Scientist: An exposed phenylalanine sits on a helix at this site on the target, an HPt domain-containing protein from Xanthomonadales.

The target sequence is: MMGAETDPRELEFQAQIEALRRHFIQELPARRAALVAAWAECADGGDEAPWLRLRDVAHKLSGSAPNYGLDVVGEVARGLDRLLSGRTPCRERAAADGTVTRLTAALDEAIVTT

The starting nanobody is: QVQLVESGGGLVQAGGSLRLSCTASGRTDNIGIFAWFRQAPGKERDRVSAILWNGPGTWYHDSVKGRFTISRDNAKNTVYLQMNSLKPEDTAVYYCAASSLFGYSADGDYAYWGQGTQVTVSS

How do they meet?

Colleague: Numbering each chain sequentially, without an antibody scheme, that residue is target Phe13. The binder surrounds it with Ile33, Ala50, Leu52, Trp59 and Tyr104, while its CDR3 backbone hydrogen-bonds to target Asn67. Every structure here is predicted, and every binding outcome is computed from those structures rather than measured.

Scientist: With that design as the baseline, what comes of the binder mutations p.Asp29Gly and p.Asn30Gln in CDR1, plus p.Leu101Ile in CDR3?

Colleague: The variant ranks better and becomes the baseline. Ile101 keeps leucine's backbone hydrogen bonds but packs against target Arg21 in place of Leu20. Gln30 eases away from target Pro66, and position 29 stays peripheral. No single mutation can take the credit.

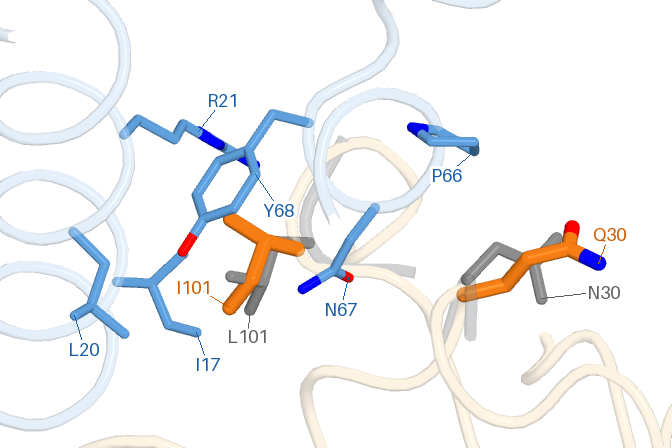
Mutations p.Leu101Ile and p.Asn30Gln, with old side chains gray, new ones orange, and target residues including Leu20, Arg21, Pro66 and Asn67 blue. Dashes in these pictures mark polar contacts in a single prediction; the description keeps to bonds found in a majority of the models.

Scientist: What about p.Leu52Ser in CDR2, with p.Ile101His and p.Phe102Gln?

Colleague: That variant is predicted to bind much more weakly. Small, polar Ser52 gives up leucine's packing against target Phe13, Gln16 and Ile17. Gln102 loses its backbone bond to target Asn67 and its packing against Tyr68 and Gly69, although His101 stays in contact.

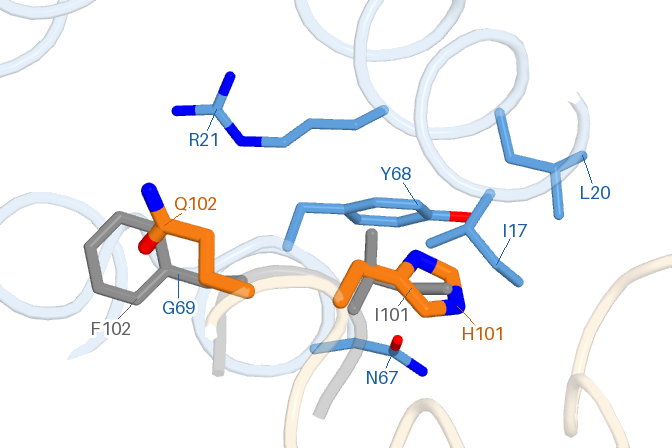
Mutations p.Ile101His and p.Phe102Gln with target Ile17, Asn67 and Tyr68.

Scientist: And p.Ile31Val alone, in CDR1?

Colleague: It outperforms the baseline in silico and is carried forward. Either side chain only grazes target Asn67, and binder Ile101 stops packing against target Arg21, so the contacts don't explain the gain.

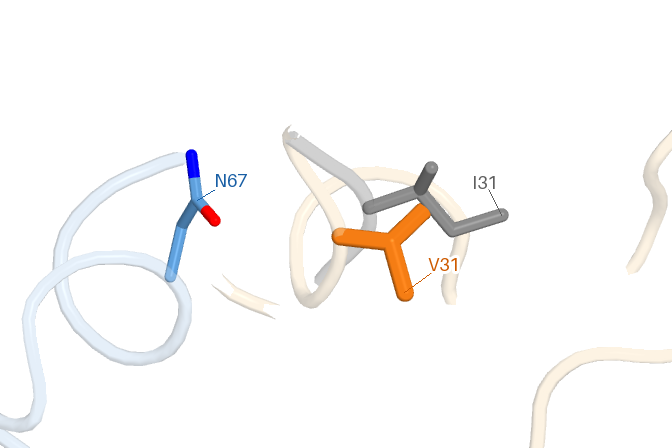
Mutation p.Ile31Val beside target Asn67.

Scientist: How do p.Ile33Phe, p.Ile51Leu and p.Ala106Phe fare, one in each CDR?

Colleague: They rank far worse, and no reliable binding geometry emerges. In the baseline, Ile33 rests against target Phe13 and Ile17, Ala106 meets target Glu10, and Ile51 is marginal. The added rings may overcrowd that area.

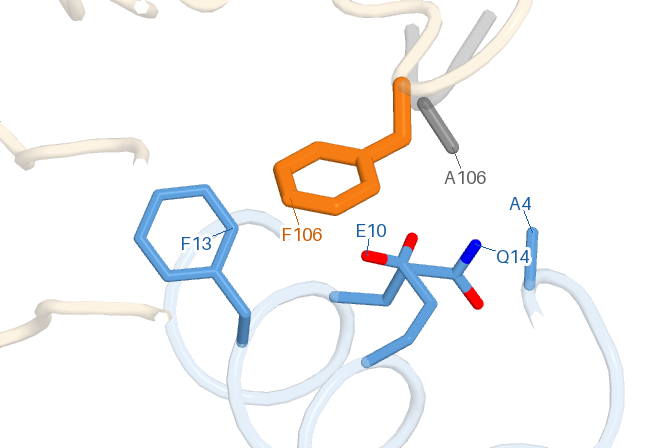
Mutation p.Ala106Phe with target Glu10, Phe13 and Gln14.

Scientist: What does p.Gly29Ser do?

Colleague: It is predicted to weaken binding. Unlike glycine, serine packs against target Gly63 and makes a backbone bond to Asn67, but binder Arg27 loses its packing against target Arg78. Perhaps glycine's backbone freedom suits this loop more than extra contacts do.

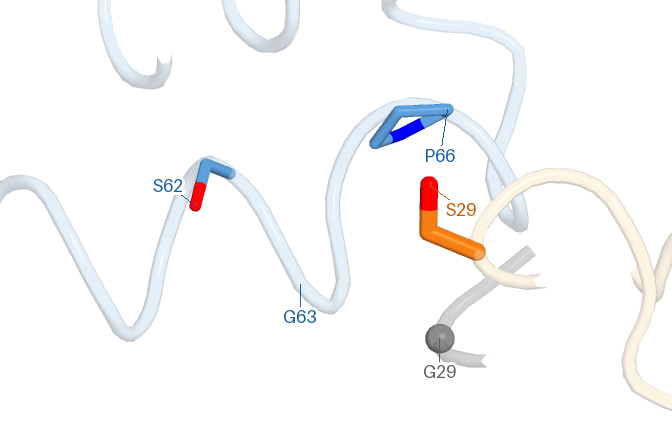
Mutation p.Gly29Ser near target Ser62, Gly63 and Pro66.

Scientist: Suppose CDR3 takes p.Ile101Leu, p.Phe102Gly and p.Asp107Asn?

Colleague: The ranking is essentially unchanged, and the baseline stays. Leu101 adds packing against target Leu20 and Arg21, while Asn107 leaves target Met1. Gly102 loses the ring's contacts but keeps the backbone bond to target Asn67, suggesting that the ring is dispensable.

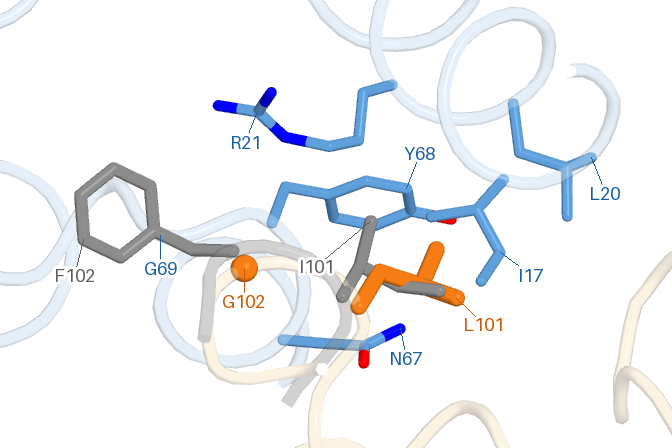
Mutations p.Ile101Leu and p.Phe102Gly with target Leu20, Arg21, Asn67 and Tyr68.

Scientist: What follows from p.Val31Phe, p.Ile33Thr and p.Thr58Val?

Colleague: The combination is computed to be highly unfavorable, with no trustworthy model of the complex. Binder positions 31 and 58 make little contact in the baseline. Polar threonine at 33 may cover target Phe13 and Ile17 poorly, though bulk at 31 could also interfere.

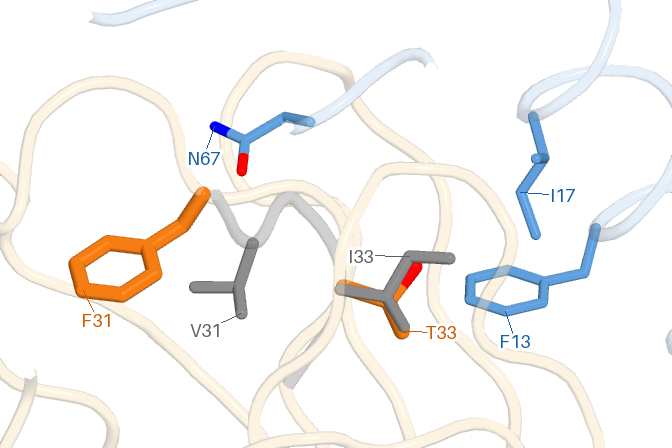
Mutations p.Ile33Thr and p.Val31Phe with target Phe13, Ile17 and Asn67.

Scientist: How about p.Arg27Trp in CDR1?

Colleague: It ranks worse. Tryptophan lies against target Ser62, Gly63 and Arg78 and removes a positive charge near Arg78, but it forfeits the salt bridge to target Glu75. That bridge may be worth more than the new packing.

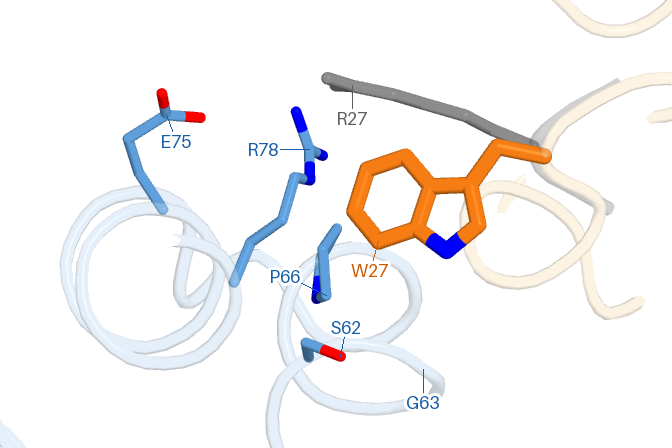
Mutation p.Arg27Trp among target Ser62, Gly63, Glu75 and Arg78.

Scientist: And p.Leu52Phe by itself?

Colleague: Predicted binding is far weaker. The ring keeps leucine's partners, target Phe13, Gln16 and Ile17, and adds Leu20, yet binder Ile101 comes away from target Ile17. A larger, stiffer side chain may disturb how neighboring loops share this hydrophobic patch.

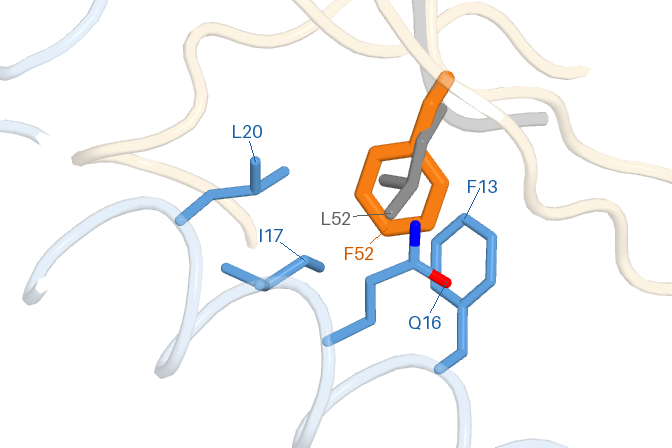
Mutation p.Leu52Phe with target Phe13, Gln16, Ile17 and Leu20.

Scientist: Where do p.Val31Ala, p.Trp59Tyr and p.Ala106His land?

Colleague: They underperform by a wide margin in silico. In CDR2, Tyr59 still covers target Arg9, Glu10 and Phe13 but lacks tryptophan's hydrogen bond to Asp7. His106 adds contact with target Glu5, and Ala31 stays peripheral. The lost bond or bulk at 106 could be responsible.

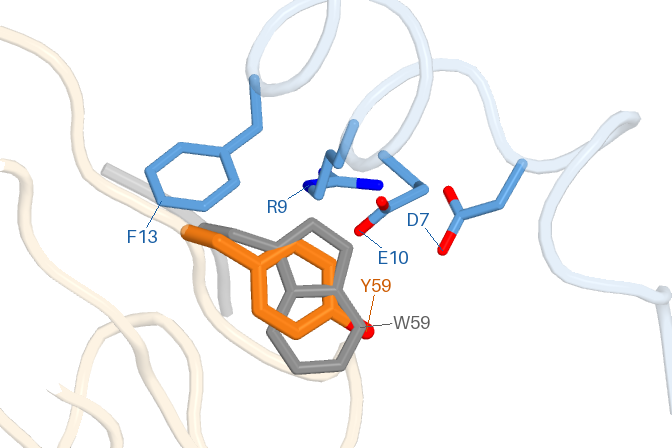
Mutation p.Trp59Tyr with target Asp7, Arg9, Glu10 and Phe13.

Scientist: What happens with p.Ala50Val, p.Leu52Gln and p.Phe102Leu?

Colleague: The variant ranks far worse and cannot be placed on the target with confidence. Baseline Ala50 and Leu52 both touch target Phe13, so enlarging one and making the other polar plausibly spoils that fit. The effect of Leu102 can't be separated.

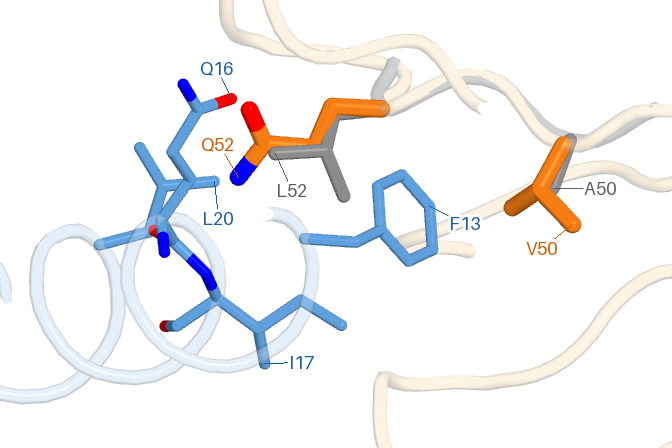
Mutations p.Leu52Gln and p.Ala50Val, laid onto the baseline pose, with target Phe13 and Ile17.

Scientist: And p.Arg27Phe, p.Leu52Val and p.Asn54Ser?

Colleague: Together they are computed to be unfavorable. Phe27 cannot form the salt bridge to target Glu75. The shorter Val52 contacts target Phe13 and Leu20 but loses Gln16 and Ile17, while position 54 remains at the edge.

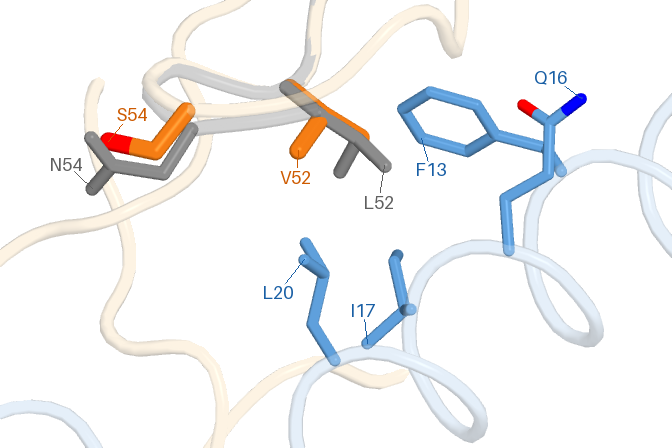
Mutations p.Leu52Val and p.Asn54Ser with target Phe13, Gln16, Ile17 and Leu20.

Scientist: What is the result of p.Phe102Tyr?

Colleague: It ranks about level and isn't adopted. Tyrosine preserves the backbone bond to target Asn67 and the packing against Tyr68 and Gly69, and its hydroxyl appears to add nothing.

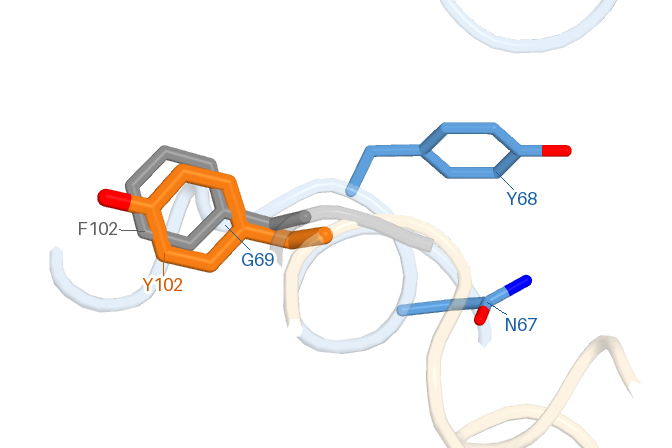
Mutation p.Phe102Tyr beside target Asn67, Tyr68 and Gly69.

Scientist: How do p.Gln30Ser, p.Asn54Asp and p.Phe102Ala compare?

Colleague: This variant is predicted to bind more tightly and becomes the baseline. Ala102 loses target Gly69 but retains Tyr68 and the Asn67 backbone bond, while Ser30 and Asp54 only brush the target. Binder framework residue Asp62 gains a salt bridge to target Arg9, but that also appears in variants that rank worse, so the cause is unclear.

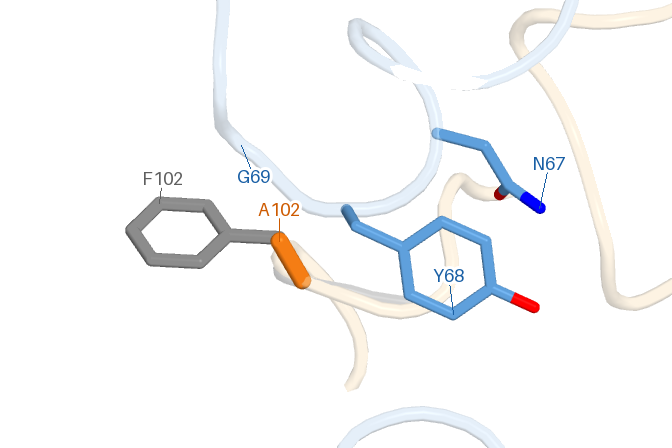
Mutation p.Phe102Ala beside target Asn67, Tyr68 and Gly69.

Scientist: What about p.Gly32His, p.Trp59Ile and p.Ala102Leu?

Colleague: They rank much worse, leaving no dependable structure to inspect. Histidine may not fit where the binder's Gly32 backbone bonds to target Asn67. Isoleucine also lacks tryptophan's broad surface and its hydrogen-bond donor for target Asp7.

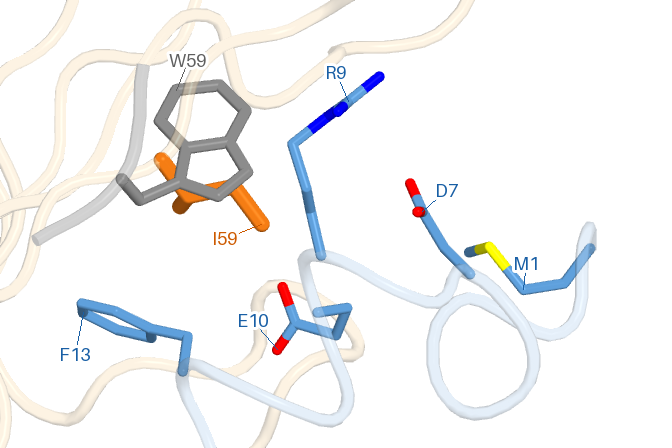
Mutation p.Trp59Ile with target Asp7, Arg9, Glu10 and Phe13.

Scientist: And p.Gly29Tyr, p.Ser30Tyr and p.Gly57Phe?

Colleague: They are predicted to weaken binding greatly. These lightly engaged positions all gain contacts: Tyr29 with target Gly63, Pro66 and Arg78, Tyr30 with target Pro66 and Asp71, and Phe57 with target Glu12, Phe13 and Gln16. The salt bridge to target Arg9 disappears, and replacing glycines may strain the loops.

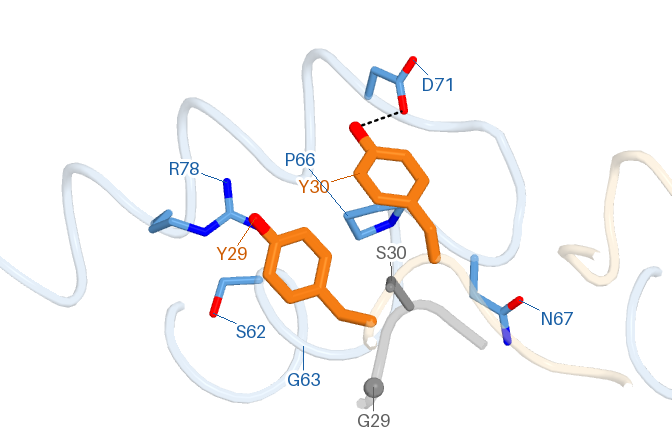
Mutations p.Gly29Tyr and p.Ser30Tyr with target Gly63, Pro66, Asp71 and Arg78.

Scientist: What do p.Asp54His, p.Ile101Asp and p.Tyr104Lys give?

Colleague: The variant severely underperforms in silico, without a convincing bound arrangement. Baseline Ile101 covers target Ile17 and Tyr68, while Tyr104 covers target Phe13 and Ile17 and hydrogen-bonds to Glu10. Burying charges against that largely nonpolar surface is probably costly.

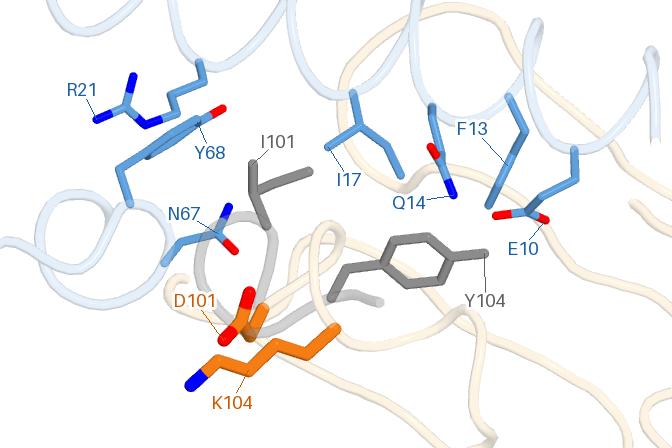
Mutations p.Ile101Asp and p.Tyr104Lys, laid onto the baseline pose, with target Glu10, Phe13, Ile17 and Tyr68.

Scientist: How do p.Gly29Asp, p.Ser30Gly and p.Ala102Ile fare?

Colleague: They rank far worse. Asp29 now presses on target Gly63, Ile102 adds target Gly69, and Gly30 stays marginal, while binder Leu52 loses target Leu20. Replacing Gly29 may again matter, but the contacts don't account for so large a drop.

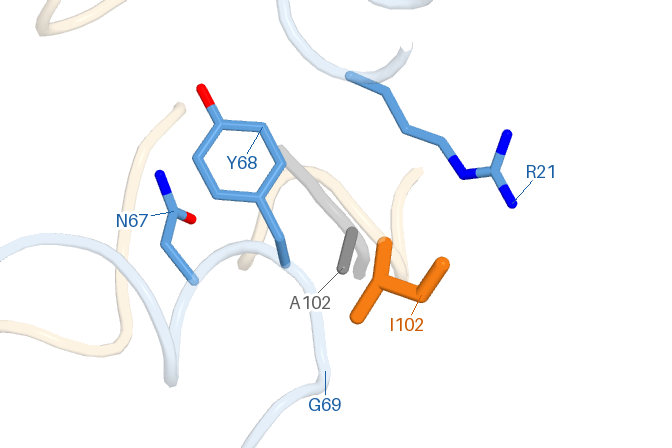
Mutation p.Ala102Ile with target Arg21, Asn67, Tyr68 and Gly69.

Scientist: Which design is best overall?

Colleague: The one carrying p.Asp29Gly, p.Asn30Ser, p.Ile31Val, p.Asn54Asp, p.Leu101Ile and p.Phe102Ala. It ranks far better than the start, with a confidently predicted interface.

Its sequence is: QVQLVESGGGLVQAGGSLRLSCTASGRTGSVGIFAWFRQAPGKERDRVSAILWDGPGTWYHDSVKGRFTISRDNAKNTVYLQMNSLKPEDTAVYYCAASSIAGYSADGDYAYWGQGTQVTVSS

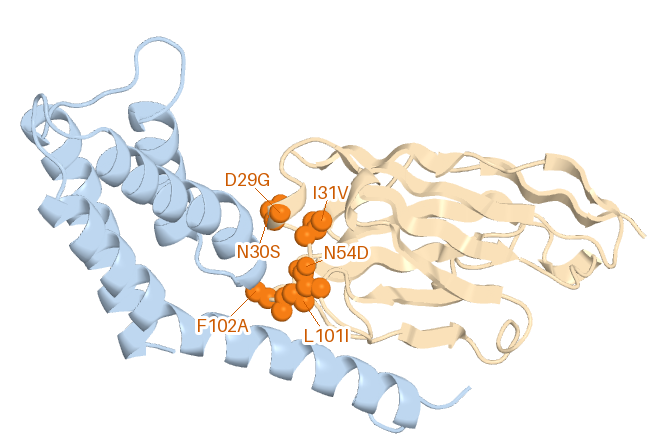
The final complex, with the target pale blue, the binder pale orange, and side chains that differ from the start as orange spheres.

Scientist: So what does this target want from a binder?

Colleague: The predictions favor a closely fitted hydrophobic cover over target Phe13 and Ile17. The binder supplies it with aliphatic Ile33 and Leu52, small Ala50, isoleucine or leucine at 101, and aromatic Trp59 and Tyr104, which also hydrogen-bond to target Asp7 and Glu10, respectively. Target Asn67 is held by the binder backbone at 32, 101 and 102, and alanine is enough at 102. Framework Arg47 and Asp62 add salt bridges to target Glu10 and Arg9.

In CDR1, single mutations favor arginine over tryptophan at 27, glycine over serine at 29, and valine over isoleucine at 31. The predictions disfavor phenylalanine at 52. Less directly, since the mutations come in groups, they also argue against polar or charged residues in the hydrophobic cover and added bulk at 32, 50, 57 or 106. Extra contacts alone are a poor guide to tighter predicted binding here.